A nanobody against the cyanobacterial UPF0102 protein KC474_07360

The starting design was a 120-residue nanobody that lay across a helical face of UPF0102 protein KC474_07360, from an unclassified member of the Cyanobacteriota, with its CDR3 running alongside a neighboring strand. All structures were computed rather than measured, as was each verdict on whether a change helped, harmed or preserved binding.

The target sequence, possibly a single domain of the protein: MTRNRQWLGRYGETVALRYVQSERGFTILDTNWRDGRRGELDIVAFDDNRLRLRFIEVKTRRTTQFGHPAEAVNTSKQDTIRHLAQAYITQRQGILPQYRDVSFDIISIQLDAQHTHQIEYLESAF

The starting nanobody: QVQLQESGGGLVQAGGSLRLSCAASGSFLSGNAAGWYRQAPGKEREFVAGIISDTLIIYADSVKGRFTISRDNDTVYLQMNSLKPEDTAVYYCAAFRFIRGRTYRVRAYWGQGTQVTVSS

Backbone model:
């Protein structure tokens, strides 16, 4: 089960990274940043226009899966991501671009059997 | 219709090198995200490397430092050095075209694969 989702996650991350960079114009600061065993931040990006540090979780779903994209990141995962974001900022003190605020976003990628995948971006999802 | 074609596979001894190429019609690969995936018999497909843009390249942990993805106009390459038997697989090129509309979508294109076999 988890092995199938690992390769799909990396596939979805490739799509998400291109979307963030080319369609949203954000600067990618890090990908798959880890803090020991505490977890992983999928995408850390800087929104130059808003001076906003964006922590973006990528969720890849097959067409047959149900549920709202925002519901795919439960309260426990949200708390983990918030703690990881604080650790990231602390460890990057002095080298991050000057930012005004932070946001926690979700990119949902719905996989289609015909290889045309739908992308939804949920700003400030939590 | 975009068609991707991989080449450069073959048999090589452990520690050796191979260079894979992925070509497409027209200028499709010069402007789109592309990547390499691999699948060994009886295993799930695995991400290897991706060119997201001219400024962003990502690698799987298992190949970092040994493999290099690059792009030259309309051809995407995978330079594979210090090959191990565990690298034996069919290698697939993939590329992605973004489609704007009522919803934001992406179309994925896949090649047919090229076999890489690393003998010990």
């Amino acid at each position: 089960m988890t092995r199938n989702r690992q390769w799909l996650g990396r596939y979805g991350e490739t799509v998400a990274l291109r979307y963030v960079q080319s369609e949203r114009g954000f600067t990618i600061l890090d990908t798959n940043w880890r803090d020991g065993r505490r977890g992983e931040l999928d995408i850390v990006a800087f929104d130059d226009n808003r001076l906003r540090l964006r922590f973006i979780e990528v969720k890849t779903r097959r067409t047959t899966q149900f549920g709202h994209p925002a519901e795919a990141v439960n309260t426990s995962k949200q708390d983990t991501i918030r703690h990881l974001a604080q650790a990231y900022i602390t460890q990057r003190q002095g080298i991050l671009p000057q930012y005004r605020d932070v946001s926690f976003d979700i990119i949902s990628i719905q996989l289609d059997a015909q290889h045309t995948h739908q992308i939804e971006y949920l700003e400030s999802a939590f | 219709q975009v068609q991707l074609q991989e080449s450069g596979g073959g048999l090589v001894q452990a520690g050796g090198s191979l260079r894979l190429s992925c070509a497409a019609s027209g200028s499709f690969l010069s402007g789109n995200a592309a990547g390499w995936y691999r699948q060994a018999p009886g295993k799930e497909r695995e991400f290897v490397a991706g060119i997201i843009s001219d400024t962003l390249i990502i690698y799987a942990d298992s190949v970092k430092g040994r493999f290099t993805i690059s792009r030259d106009n309309d051809t995407v390459y995978l330079q594979m050095n210090s090959l191990k038997p565990e690298d034996t697989a069919v290698y697939y090129c993939a590329a992605f075209r973004f489609i704007r509309g009522r919803t934001y979508r992406v179309r994925a294109y896949w090649g047919q694969g090229t076999q890489v076999t690393v003998s010990s």

Numbering is sequential along each chain and follows no antibody scheme. The binder's framework residues Tyr37, Arg45 and Trp110 gathered around target Trp7, while CDR1 and CDR2 met target Thr14, Leu17, Arg18 and Gln21 farther along the helix. In CDR3, Phe96 and Phe98 rested on the helix, and Tyr104, Val106 and Ala108 made backbone hydrogen bonds to target Ile119, His117 and His115. Each variant was built on the best design so far, called the baseline, and compared with it computationally.

Changing binder leucine 56 to histidine was strongly disfavored by the calculation. This CDR2 leucine had packed against target Leu17 and Ile28, and with histidine the complex could not be modelled reliably. A polar ring was probably a poor partner for those aliphatic side chains.

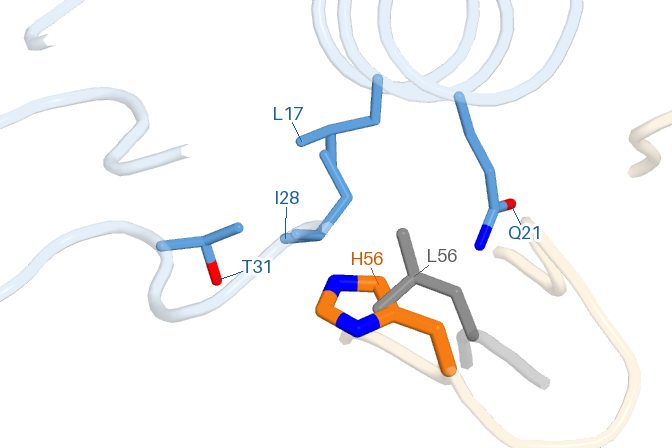
Leucine 56 to histidine near target Leu17, Gln21, Ile28 and Thr31, with the old side chain gray, the new one orange and target residues blue. Here and below, any dashes link polar atoms that lie close in one sampled model; some don't hold up in repeat predictions, and the text doesn't count them.

Arginine 105 to tyrosine, in CDR3, ranked worse. The tyrosine lay against target Thr116 and Gln118 as the arginine had, and binder Thr103 gained contact with Gln118. However, binder Tyr37 lost target Tyr11, and binder Leu56 and Ile58 lost Leu17, suggesting that the ring was accommodated at the expense of the fit on the helix.

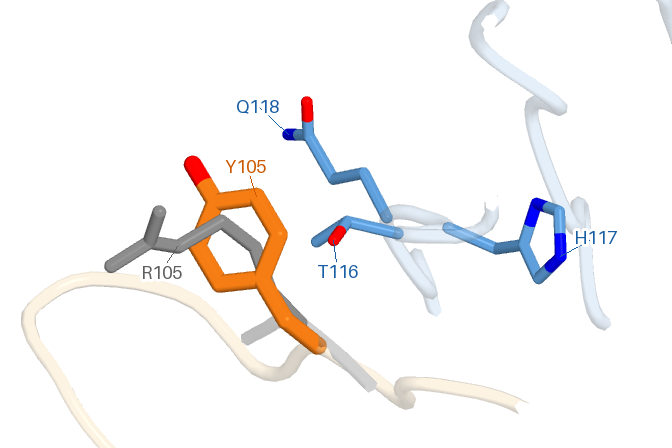
Arginine 105 to tyrosine beside target Thr116, His117 and Gln118.

Valine 106 to methionine was predicted to weaken binding greatly. The CDR3 valine had sat among target Val15, His117 and Ile119, where helix meets strand, with its backbone bonded to His117. Methionine gave no dependable model, perhaps because its long, flexible chain fitted that junction poorly.

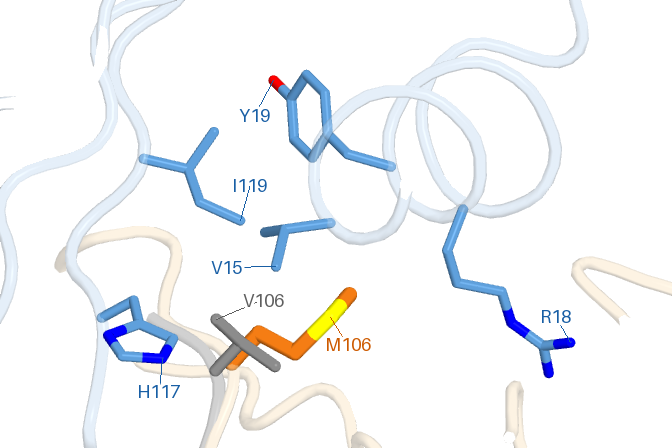
Valine 106 to methionine among target Val15, His117 and Ile119.

Alanine 33 to isoleucine together with tyrosine 104 to threonine was inferior by the score. In CDR1, Ile33 still touched target Arg18. In CDR3, Thr104 kept the backbone bond to Ile119 and the contact with Tyr19, but no longer reached Glu23. Binder Phe96 also lost target Thr14 and Val15, and binder Tyr37 lost Tyr11. That looser packing may explain the decline, which could not be assigned to either substitution.

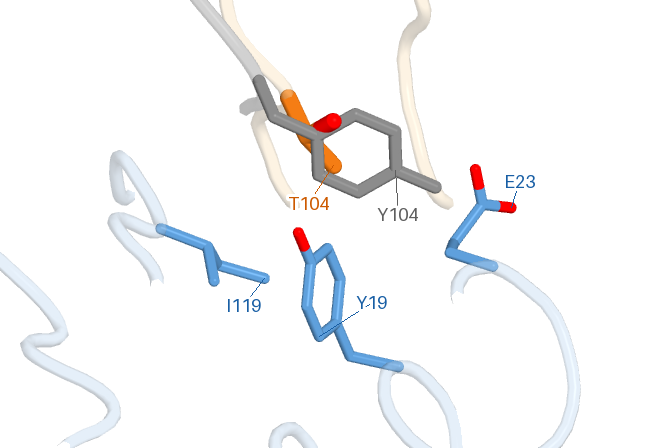
Tyrosine 104 to threonine near target Tyr19, Glu23 and Ile119.

With valine 106 to glutamine, the modelled interaction became much weaker. No trustworthy arrangement replaced the valine's contacts with target Val15, His117 and Ile119. Like methionine, glutamine is longer than valine and lacks its branch near the backbone, and it also brought a polar amide to a largely nonpolar site.

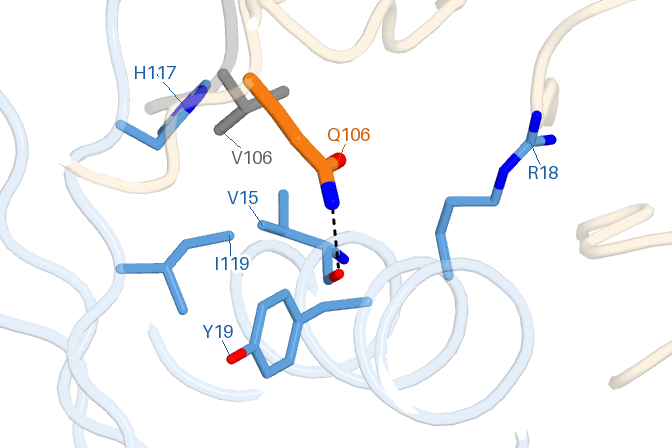
Valine 106 to glutamine among target Val15, His117 and Ile119.

Serine 53 to alanine ranked far worse. The CDR2 serine had hydrogen-bonded to target Gln21, and without its hydroxyl the binder's placement became uncertain. So large an effect from so small a change suggested that this bond helped position the loop.

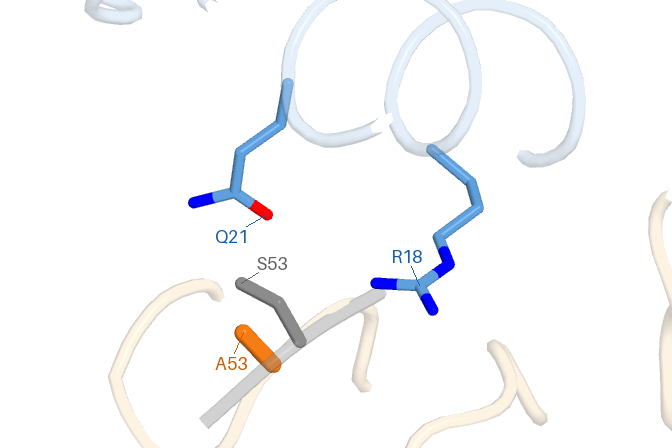
Serine 53 to alanine near target Arg18 and Gln21.

Tyrosine 104 to glutamine was favored by the calculation and became the baseline. Glutamine preserved the backbone bond to target Ile119 but gave up the ring's packing on Tyr19 and Glu23, and binder Phe98 lost contact with Val15. These losses did not explain the gain, though they suggested that the ring was dispensable.

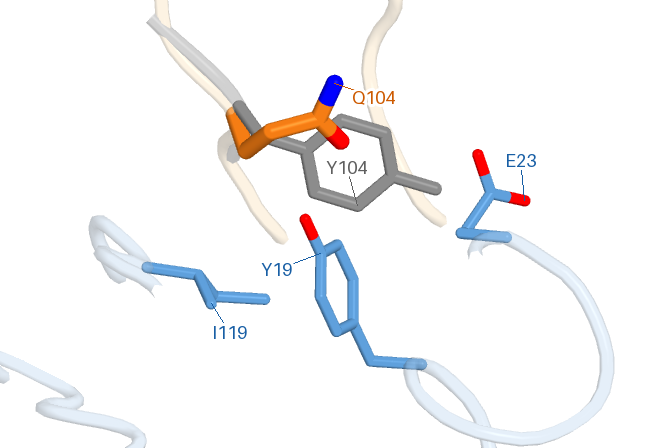
Tyrosine 104 to glutamine near target Tyr19, Glu23 and Ile119.

Pairing alanine 33 to tyrosine with valine 106 to serine was predicted to weaken binding sharply. The alanine had rested on target Arg18 and the valine on His117 and Ile119, but the variant could not be placed with confidence. Tyrosine may have crowded Arg18, or serine may have offered too little nonpolar surface.

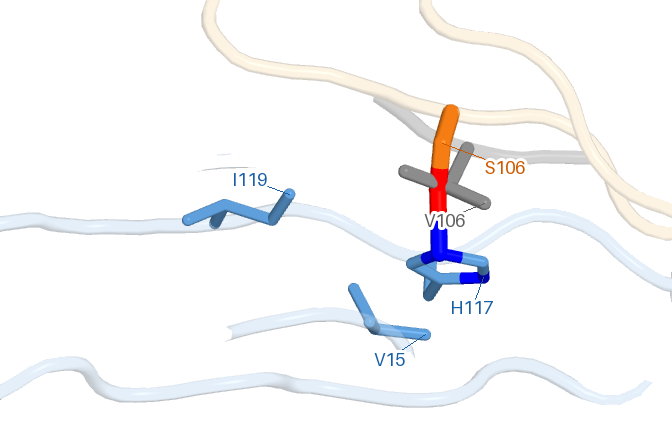
Valine 106 to serine near target Val15, His117 and Ile119.

Phenylalanine 98 to valine was far inferior by the score. In the baseline, this ring spanned target Arg18, Tyr19 and Glu23 on the helix and Ile119 on the strand. The variant yielded no reliable complex, plausibly because valine was too short to bridge the two.

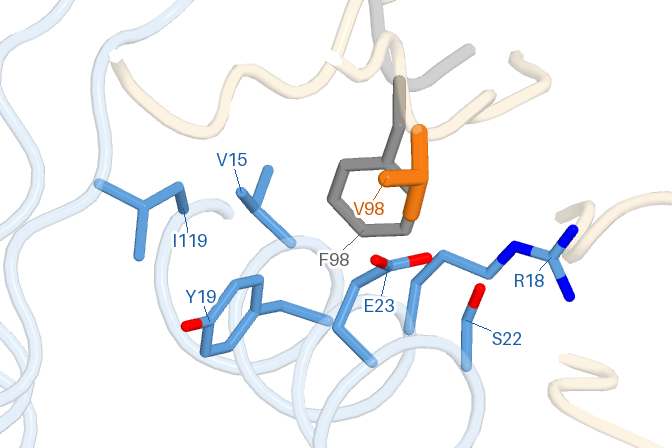
Phenylalanine 98 to valine near target Arg18, Tyr19, Glu23 and Ile119.

The modelled interaction grew stronger with phenylalanine 96 to isoleucine, which joined Gln104 in the baseline. Isoleucine retained the packing on target Tyr11, Val15 and Arg18 while losing Thr14, and binder Ile58 lost Leu17. A smaller, branched side chain may have sat more comfortably on the helix, although no new contact accounted for the improvement.

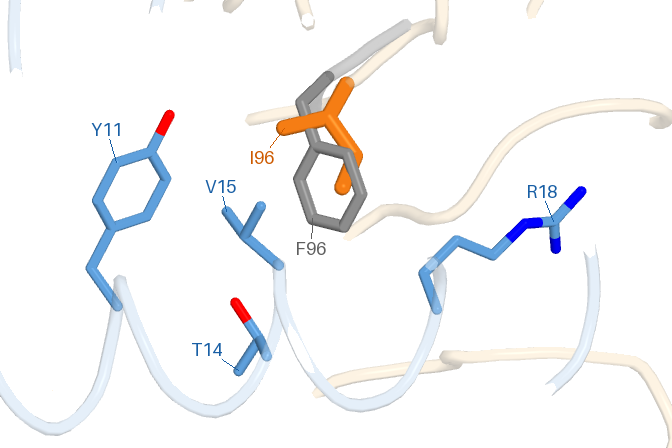
Phenylalanine 96 to isoleucine against target Tyr11, Thr14, Val15 and Arg18.

Glycine 31 to arginine left predicted binding about the same and was not kept. This CDR1 position hydrogen-bonded to target Arg18 through its backbone, which arginine did equally. The new side chain added no contact, and binder Gln104 lost some packing on Ile119.

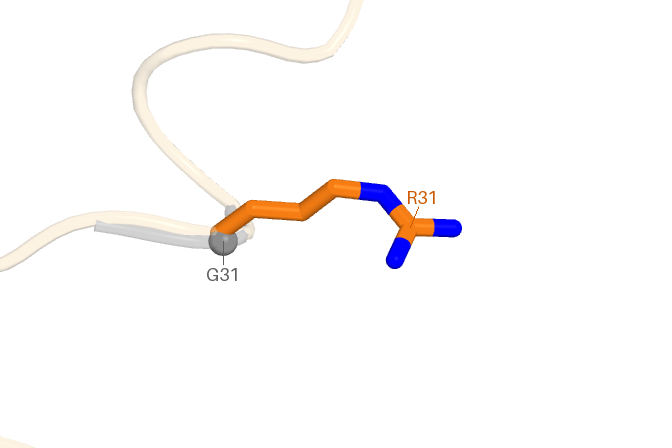
Glycine 31 to arginine, with no target residue close enough to be drawn.

Leucine 56 to alanine combined with valine 106 to proline was heavily disfavored by the calculation. No credible model emerged. Alanine offered little to pack on target Leu17 and Ile28, while proline lacks the backbone NH used in strand pairing and may have disrupted the bond to His117. Either could have been responsible.

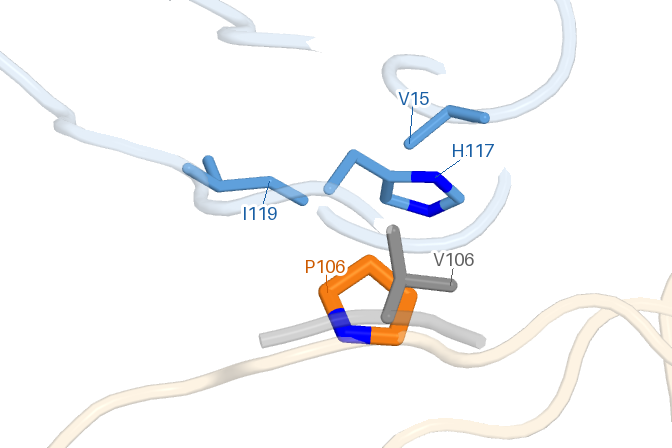
Valine 106 to proline near target Val15, His117 and Ile119.

Phenylalanine 98 to tryptophan with valine 106 to leucine ranked much worse. Trp98 kept target Tyr19, Glu23 and Ile119 and added a hydrogen bond to Glu23, but lost Arg18. Leu106 kept the valine's contacts and also reached Val15, while binder Arg105 lost Thr116. Enlarging two side chains that both touched Ile119 may have overfilled the junction despite the new contacts.

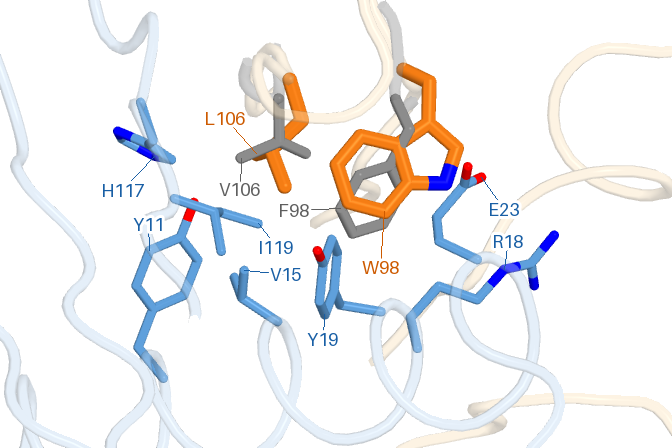
Phenylalanine 98 to tryptophan and valine 106 to leucine among target Val15, Arg18, Tyr19, Glu23, His117 and Ile119.

Asparagine 32 to arginine made little difference to the score, so the baseline stood. Both side chains at this CDR1 position only grazed target Arg18, which probably left little to gain or lose.

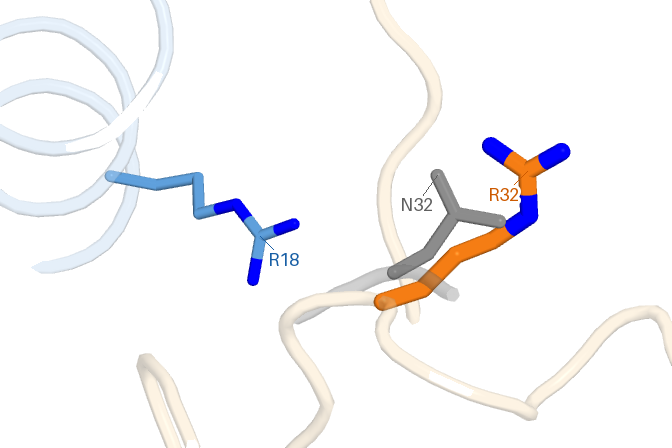
Asparagine 32 to arginine near target Arg18.

Arginine 105 to isoleucine together with alanine 108 to aspartate was predicted to strengthen binding, and both were kept. Ile105 only brushed target Thr116, His117 and Gln118, giving up the arginine's closer packing. Asp108 retained the alanine's backbone bond to His115 and added packing and hydrogen bonds with Tyr11, His115 and His117. A carboxylate suits such hydroxyl and imidazole donors, making it the likelier source of the gain, though neither substitution was tested alone.

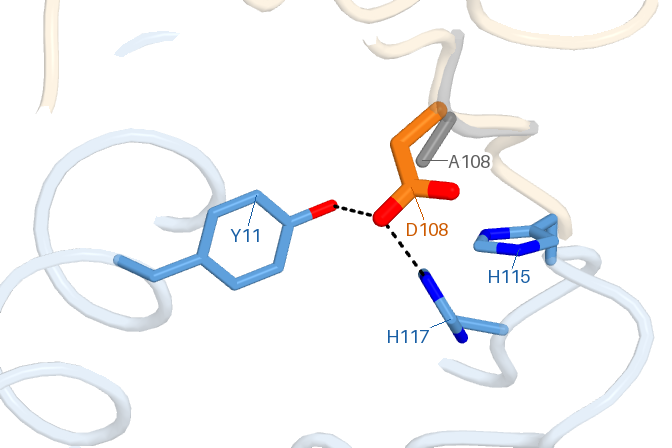
Alanine 108 to aspartate among target Tyr11, His115 and His117.

The best design thus carried Ile96, Gln104, Ile105 and Asp108. It ranked far better than the start, and its interface was predicted with confidence.

Its sequence: QVQLQESGGGLVQAGGSLRLSCAASGSFLSGNAAGWYRQAPGKEREFVAGIISDTLIIYADSVKGRFTISRDNDTVYLQMNSLKPEDTAVYYCAAIRFIRGRTQIVRDYWGQGTQVTVSS

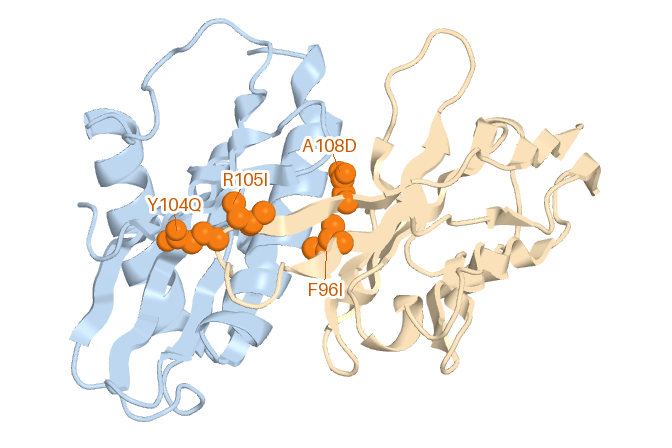
The whole final complex, with the target pale blue, the binder pale orange and the side chains that differ from the start as orange spheres.

Overall, the predictions favored a binder that covered the helix, with framework residues around target Trp7 and Tyr11, while pairing its CDR3 backbone with target His115, His117 and Ile119. At the junction of helix and strand, they favored the binder's compact Val106 and bridging Phe98, since every variant altering either ranked far worse. In CDR2, they favored Leu56 against target Leu17 and Ile28, and the Ser53 hydroxyl for Gln21. Isoleucine was preferred to phenylalanine at binder position 96, and glutamine to tyrosine at 104. Asp108, facing the target's tyrosine and histidines, was favored in company with Ile105, while arginine at 31 or 32 offered nothing. The changes to avoid were longer side chains at 106, a small one at 98, histidine at 56, tyrosine at 105 and loss of the hydroxyl at 53.